# Nanobody edits at a helix and loop site on a Phytophthora protein

A site that mixes hydrocarbon side chains, charged groups and exposed backbone poses a problem of balance: a binder must cover nonpolar surface while finding partners for the polar groups it shields from water. Here that site spans helices and loops of the No apical meristem-associated C-terminal domain-containing protein from Phytophthora, and the binder is a nanobody. All the complexes are computer models, so the outcomes drawn from them are predictions rather than measurements.

Target sequence, possibly one domain of the protein: MEGQRVDTIRSLKFDGKNFLAYKEGLKAALRARKCWKILIGRETKPEKDGTRATKQKRKEYRNKVLLLNDILTNTLDDGTRVRLAHLKNPQAKWAALVDDFEKKSFASGGDPAGINTNA

Starting nanobody: EVQLVESGGGVVQPGRSLRLSCAASGFRLSTYHMHWVRQAPGKGLEWIGNIYVDGDTNYNPSLKSLVTISRDDSTNTLYLQMNSLRAEDTAIYYCARPPTPLATSAGNPNGLAYWGKGTLVTVSS

Folding the sequences together gives this model.
């Protein structure tokens, strides 16, 4: 990737300890590239409807997912990248990071199977 | 363990407003796209709306003018504000969470994995 956007992204680094600062920088960079809503699961891949317009939107979505993967690869430290390597999509990687670094203890203490889950 | 506990239901007169609460434990509300769903007696589930992790909201178009979803991350509590209540709003109201942080189940309660026990709202003259 050439150009000014690559230089901005290269200054954004997660070092295993700076999650809040990293998140805010990542959020700003991804909003500028219209990728933030995809990363947080708010925007999903458009369903096929046979139209040319939807085919183009699905292509744009796939390109943004590729960009998200590239950005995460280049902004995460090696240890974190290896730990998350089994997760193939960027949204899953982001969910794992948020779970690791934004989760706070709750009075219930546990995380086993959900109580009151209906079949 | 994941728990969701709804409260604030009761008997209210038509035209009044009511705010429901959902206390969450075992996870942070800000990590998931959270939902409100209701079920009138003898009827199917009706999706009310959701709040995304970034705080923006999405509502069932038929209810959009009557409801507001919010959350307080410091107390880990989700809210449903309902205005101008009508007899047809009588239902059990549930808060619900998707199975994963990224799942967006807008309009589709079948994709929600964790549910509270519900709180009954009865709108009666």
């Amino acid at each position: 990737m050439e150009g000014q956007r690559v230089d901005t992204i290269r200054s954004l680094k997660f070092d295993g300890k700076n999650f809040l600062a990293y998140k805010e920088g990542l959020k700003a960079a991804l909003r500028a590239r219209k990728c933030w809503k995809i990363l947080i699961g708010r925007e999903t891949k458009p369903e096929k409807d046979g139209t040319r317009a939807t085919k183009q939107k699905r292509k744009e979505y796939r390109n943004k997912v590729l960009l998200l993967n590239d950005i995460l690869t280049n902004t995460l430290d090696d240890g974190t990248r290896v730990r998350l390597a089994h997760l193939k999509n960027p949204q899953a990687k982001w969910a794992a990071l948020v779970d690791d670094f934004e989760k706070k203890s709750f009075a219930s203490g546990g995380d086993p199977a959900g109580i009151n889950t209906n079949a | 363990e994941v728990q969701l506990v709804e409260s604030g239901g009761g008997v209210v007169q038509p035209g009044r407003s009511l705010r429901l609460s959902c206390a969450a434990s075992g996870f942070r509300l800000s990590t998931y796209h959270m939902h409100w769903v209701r079920q009138a007696p003898g009827k199917g589930l009706e999706w009310i709306g959701n709040i995304y992790v970034d705080g923006d909201t999405n509502y069932n178009p038929s209810l959009k003018s009557l409801v507001t979803i919010s959350r307080d991350d410091s107390t880990n509590t989700l809210y449903l504000q309902m205005n101008s209540l009508r007899a047809e709003d009588t239902a059990i109201y549930y808060c619900a969470r998707p199975p994963t942080p990224l799942a967006t189940s807008a309009g589709n309660p079948n994709g929600l994995a964790y549910w509270g026990k519900g709180t009954l709202v009865t709108v009666s003259s």

Numbering runs sequentially along each chain and follows no antibody scheme. Each trial is made from, and compared with, the best design so far, called the template.

## CDR3 and CDR1 at the target surface

Trial 1 makes the edit T104N in CDR3. The starting design has no reliable pose, so no contacts can be assigned to the threonine. The variant comes out ahead in the prediction and becomes the template. Binder N104 hydrogen-bonds to the backbone of target G41 and R42. An amide can both donate and accept hydrogen bonds and reaches farther than a threonine hydroxyl, which probably suits this loop.

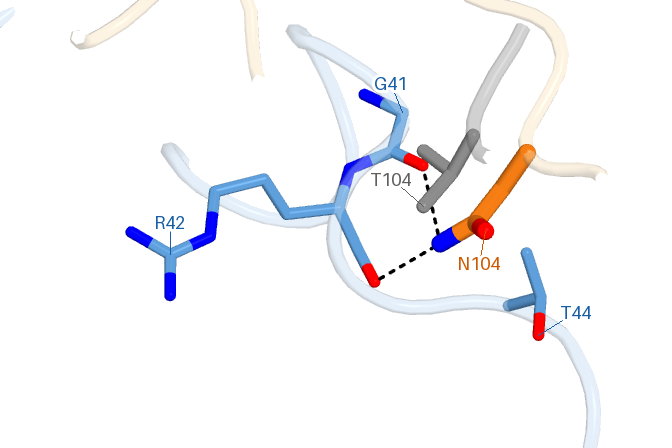
T104N beside target G41, R42 and T44, with the old side chain in gray, the new one in orange and target residues in blue. These views use one predicted model apiece and draw its polar contacts as dashes; the text counts only contacts that most of the models share.

Trial 2 pairs R28S in CDR1 with T100R in CDR3. Binder R28 only grazes target D99, E102, K103 and S105, and binder T100 has no consistent partner on the target. The pair is predicted to be beneficial, and both edits are kept. Binder S28 brushes target D99, while the new arginine makes no lasting contact. The pose shifts, bringing binder T31 against target A95. Neither edited residue has contacts that explain the gain.

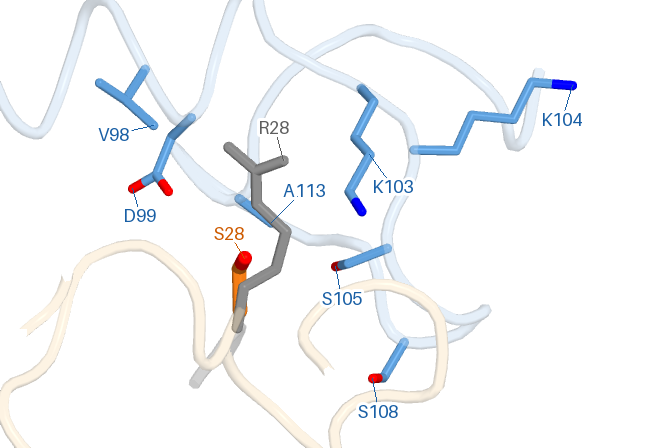
R28S, with nearby target residues including D99, K103 and S105.

Trial 3 tests H33M in CDR1, replacing a histidine that hydrogen-bonds to the backbone of target I40. It underperforms badly in silico, and the template stands. The model no longer settles on a pose. Methionine's side chain cannot donate a hydrogen bond and is more flexible than the ring, so the edit may remove a polar anchor.

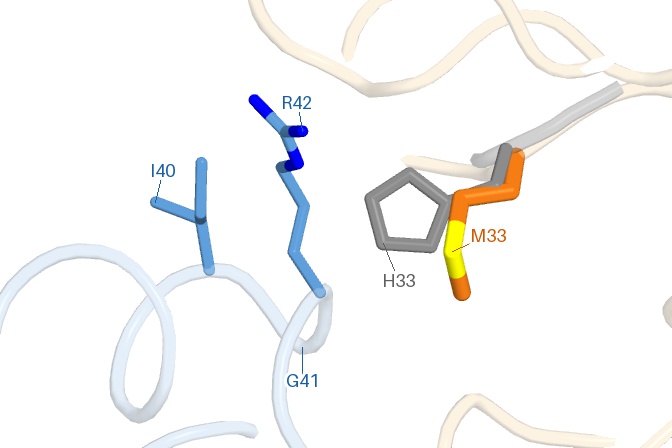
H33M overlaid on the template's pose, next to target I40, G41 and R42.

## CDR2 and its neighbouring loops

Trial 4 combines D56E, L102G and N104T. In CDR2, binder D56 lies against target R42 and forms a salt bridge with it. Binder L102 rests on target I40, Q91 and A95, and binder N104 bonds to the backbone of target G41 and R42. The combination is predicted to be strongly deleterious and is dropped. No dependable pose remains. Disturbing charged, nonpolar and backbone contacts at once could explain this, but their shares cannot be separated.

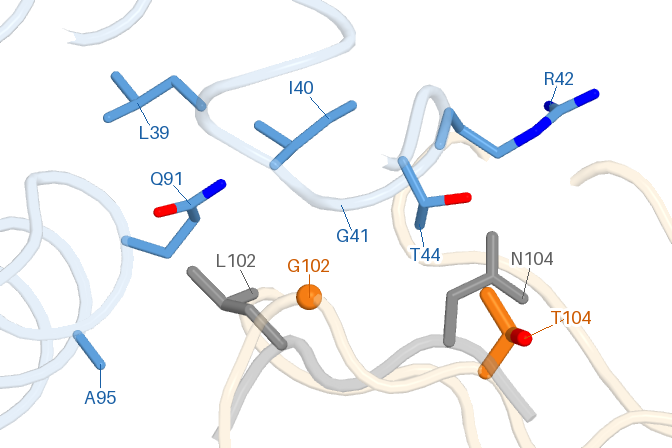
L102G and N104T among target residues including I40, G41, R42, Q91 and A95.

Trial 5 makes S28I, D56E and P101I. Binder S28 skims target D99, binder D56 pairs with target R42, and binder P101 sits on target A95. This variant comes out behind in the prediction, leaving the template unchanged. Binder I28 meets target K103 and F106, and binder I101 covers target A95, V98 and D99. Binder E56 still touches target R42 but forms no salt bridge. The pose also moves, parting binder T31 from target A95 and binder L102 from target Q91. The added packing apparently fails to repay these losses. Keeping a charge does not guarantee keeping its salt bridge.

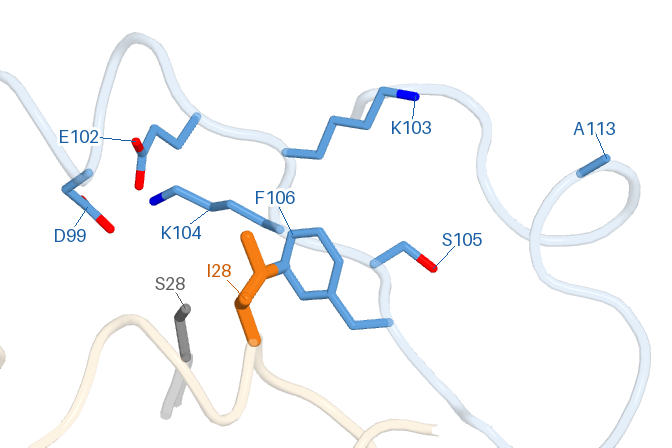
S28I, with target residues including D99, K103 and F106.

Trial 6 brings together S28F, S30R and Y52W. The two CDR1 serines make only glancing contact, with target D99 and V98 respectively, while binder Y52 in CDR2 leans on target R42. The variant outperforms the template in silico, and all three edits are carried forward. In an adjusted pose, binder F28 meets target F106. Binder R30 lies along target V98 and engages target D99 through both a backbone hydrogen bond and a salt bridge, and binder W52 keeps the contact with target R42. Aromatic packing, charge pairing and a broader ring against the arginine are all plausible contributors, though this trial isolates none.

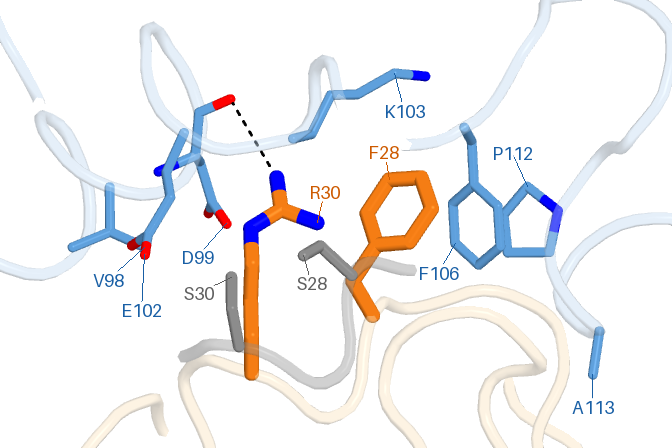
S28F and S30R, with target residues including V98, D99 and F106.

## CDR3 between helix and loop

Trial 7 makes L102G alone. In the current template, this leucine nestles against target I40, Q91, W94 and A95, all helical residues. The edit is predicted to be very harmful and is not kept. The glycine scarcely reaches target I40 and G41. As the nanobody shifts, binder H33 gains packing with target I40 and binder P101 with target V98, but binder R30 loses its salt bridge to target D99 and binder D54 leaves target I40. The leucine probably both buries nonpolar surface and holds the nanobody in register for contacts elsewhere.

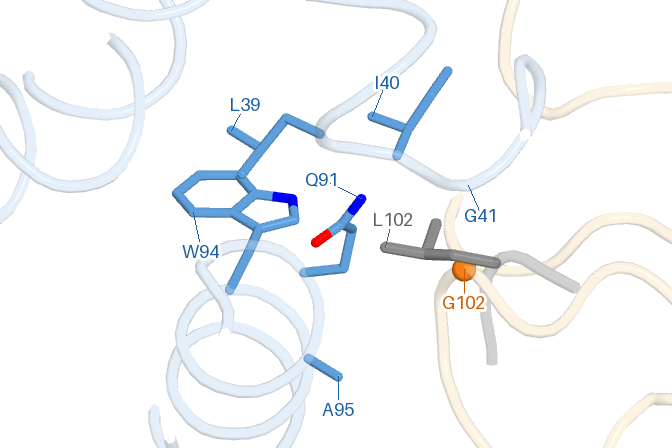
L102G, facing target residues including I40, Q91, W94 and A95.

Trial 8 tests N104F. The asparagine bonds to the backbone of target G41 and R42 and, in this template, also rests against target T44. The prediction puts the variant behind, so the asparagine stays. Binder F104 only brushes target G41, and a change of pose brings binder H33 against that same glycine. A phenyl ring cannot replace the amide's hydrogen bonds, which is the likely cost.

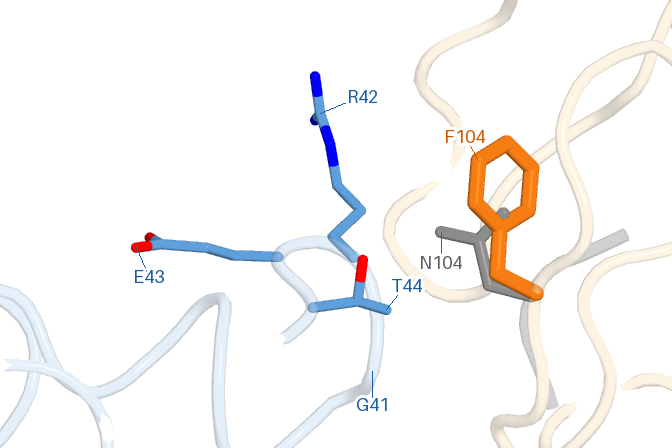
N104F beside target G41, R42, E43 and T44.

## CDR1 and the surface around target V98

Trial 9 applies R30S and W52Y, restoring two starting residues. Binder R30 engages target V98 and D99, and binder W52 lies against target R42. Together the edits are predicted to be deleterious, and neither is adopted. The pose moves, leaving binder S30 in faint contact with target K104, while binder Y52 still meets target R42. Loss of the binder arginine's bonds is the most visible explanation, although the smaller ring may also matter.

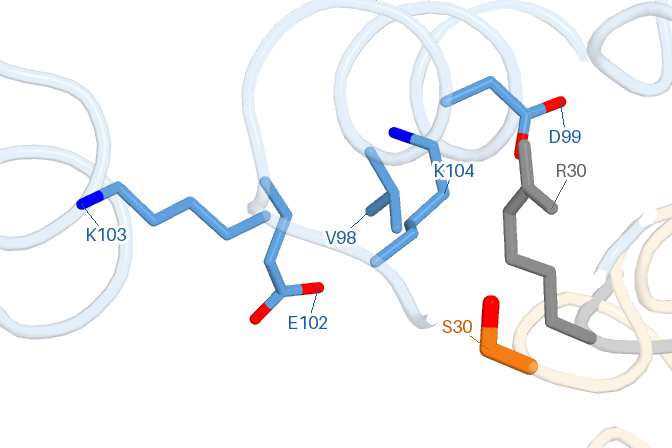
R30S, with target residues including V98, D99 and K104.

Trial 10 couples T31Y with L102G. Binder T31 touches target V98, and binder L102 occupies the patch formed by target I40, Q91, W94 and A95. The pair underperforms in silico and is set aside. In the shifted pose, binder Y31 reaches target F19, K23, V98 and F101. Binder F28 gains packing and a backbone hydrogen bond with target E102, and binder H33 settles against target I40. Binder G102 hardly contacts the target, and the links from binder R30 and D54 that broke in trial 7 break again. The setback is smaller than with L102G alone, suggesting that tyrosine partly compensates. Its effect alongside the leucine is untested.

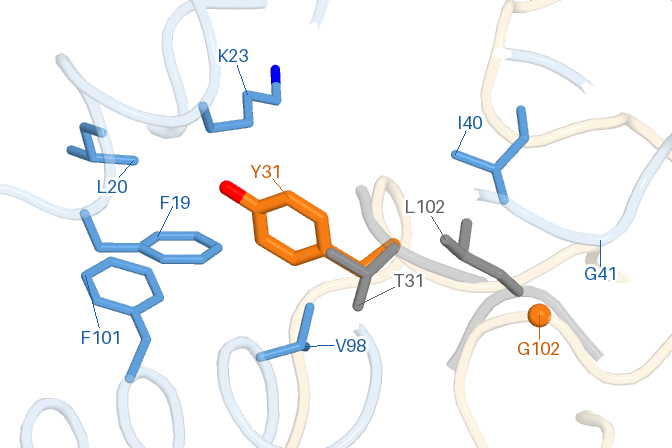
T31Y and L102G, with the old binder overlaid on the new pose near target F19, K23, I40, V98 and F101.

Trial 11 makes F28W, R30M and D54E. Binder F28 rests on target F106, binder R30 engages target V98 and D99, and binder D54 touches target I40 while forming a salt bridge with target R42. The template comes out ahead in the prediction and is retained. Binder W28 contacts target E102, F106 and P112, with a backbone hydrogen bond to the glutamate, and binder M30 moves to target P112, A113 and I115. Binder E54 keeps the aspartate's partners and adds target A119. With the pose altered, binder T31 bonds to target E102, binder P101 trades target A95 for D99, and binder L102 loses target Q91. The new contacts, many with possibly mobile loop residues, may be worth less than the lost salt bridge and helix packing.

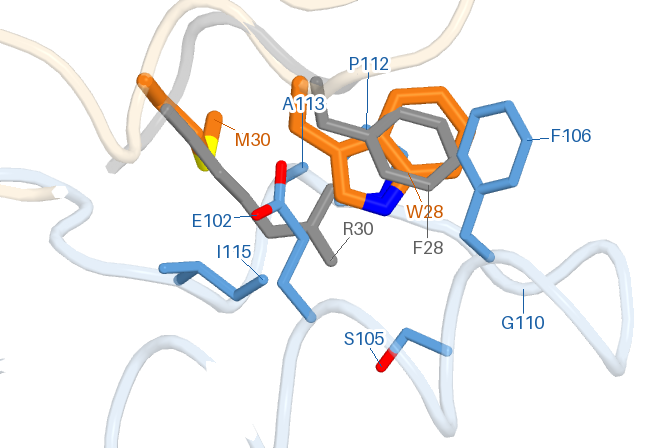
F28W and R30M, with the old binder overlaid on the new pose near target E102, F106, P112, A113 and I115.

## Around target I40 and R42

Trial 12 joins G26I in CDR1 to N104T. Binder G26 grazes target G114, while binder N104 bonds to the backbone of target G41 and R42 and touches target T44. These edits are predicted to be harmful and are discarded. The pose shifts, binder I26 finds no stable partner, and binder T104 only skims target G41 and T44. In line with trial 1, threonine seems unable to reproduce the amide's bonds, though replacing the glycine could carry its own cost.

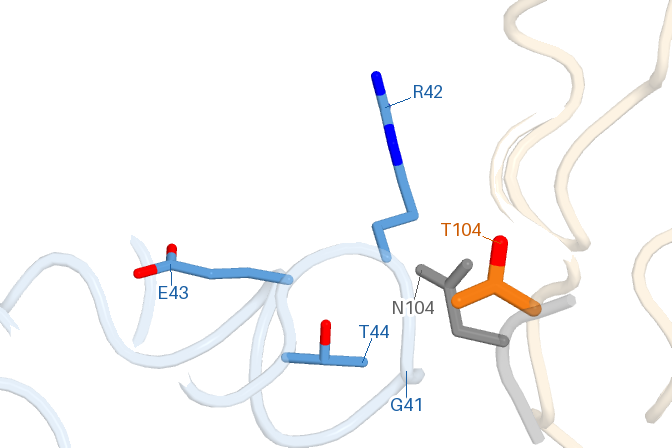
N104T beside target G41, R42, E43 and T44.

Trial 13 makes L102Q, changing the leucine that lies against target I40, Q91, W94 and A95. The variant falls far behind in the prediction, and the template holds. Of those partners, the glutamine retains only Q91. The pose moves, again breaking the salt bridge from binder R30 to target D99 and the contact of binder D54 with target I40. Glutamine is close to leucine in size but polar, so this result and the glycine variants suggest that the patch needs nonpolar bulk.

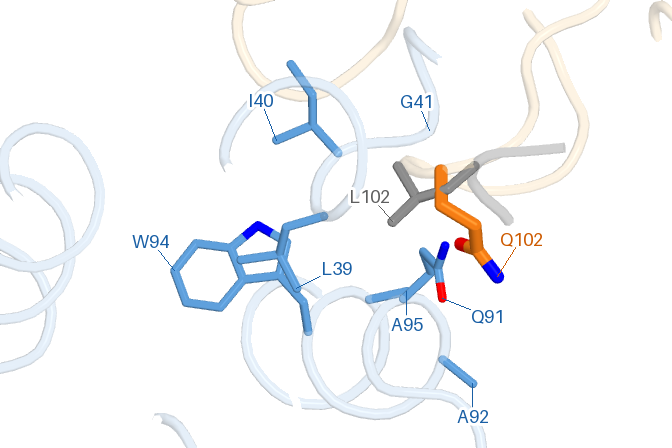
L102Q, facing target residues including I40, Q91, W94 and A95.

Trial 14 edits CDR1 with G26D, T31I and H33A. Binder G26 lightly touches target G114, binder T31 sits on target V98, and binder H33 bonds to the backbone of target I40. In silico the variant underperforms by a wide margin, and it is not kept. It has no trustworthy pose from which to read contacts. Losing the histidine's hydrogen bond would fit trial 3, but the other two edits may contribute.

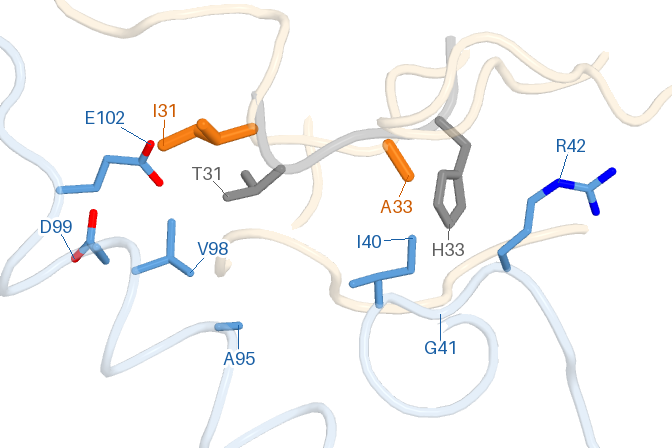
T31I and H33A, with target residues including I40, G41, R42 and V98.

Trial 15 edits CDR2 with W52D and D56L. Both old side chains lie against target R42, and the aspartate also forms a salt bridge with it. The pair is predicted to be highly deleterious, so the template is unchanged. The model cannot place the variant with confidence. Removing both an aromatic face and a well-placed carboxylate probably leaves the target arginine poorly matched, and the new aspartate does not appear to make up for them.

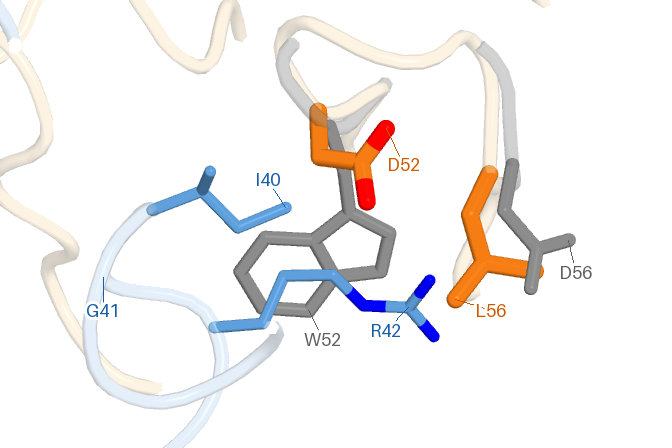
W52D and D56L overlaid on the template's pose, next to target I40, G41 and R42.

## The whole interface

The best design overall comes from trial 6 and differs from the start by R28F, S30R, Y52W, T100R and T104N. It far outperforms the start in silico, and its interface is modelled with confidence.

Final nanobody: EVQLVESGGGVVQPGRSLRLSCAASGFFLRTYHMHWVRQAPGKGLEWIGNIWVDGDTNYNPSLKSLVTISRDDSTNTLYLQMNSLRAEDTAIYYCARPPRPLANSAGNPNGLAYWGKGTLVTVSS

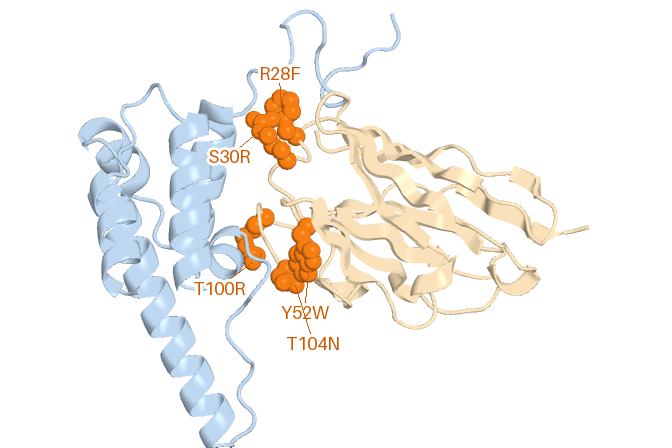
The final complex, with the target in pale blue, the binder in pale orange and side chains that differ from the start as orange spheres.

The predictions favor a nonpolar anchor flanked by well-placed polar groups. Binder position 102 suits leucine, set against target I40, Q91, W94 and A95, with binder P101 and V53 adding packing nearby. Histidine at binder position 33 and asparagine at 104 supply hydrogen bonds to the target backbone from I40 to R42. Target R42 is best matched by an aromatic residue at binder position 52 and aspartates at 54 and 56. In CDR1, the favored combination places arginine at 30 against target V98 and D99, and phenylalanine at 28 against target F106.

The clearest things to avoid in the binder are glycine or glutamine at 102 and nonpolar replacements at 33 or 104. Combined edits that give up a salt bridge to target R42 or D99 are also predicted to fare worse, even when they add packing elsewhere.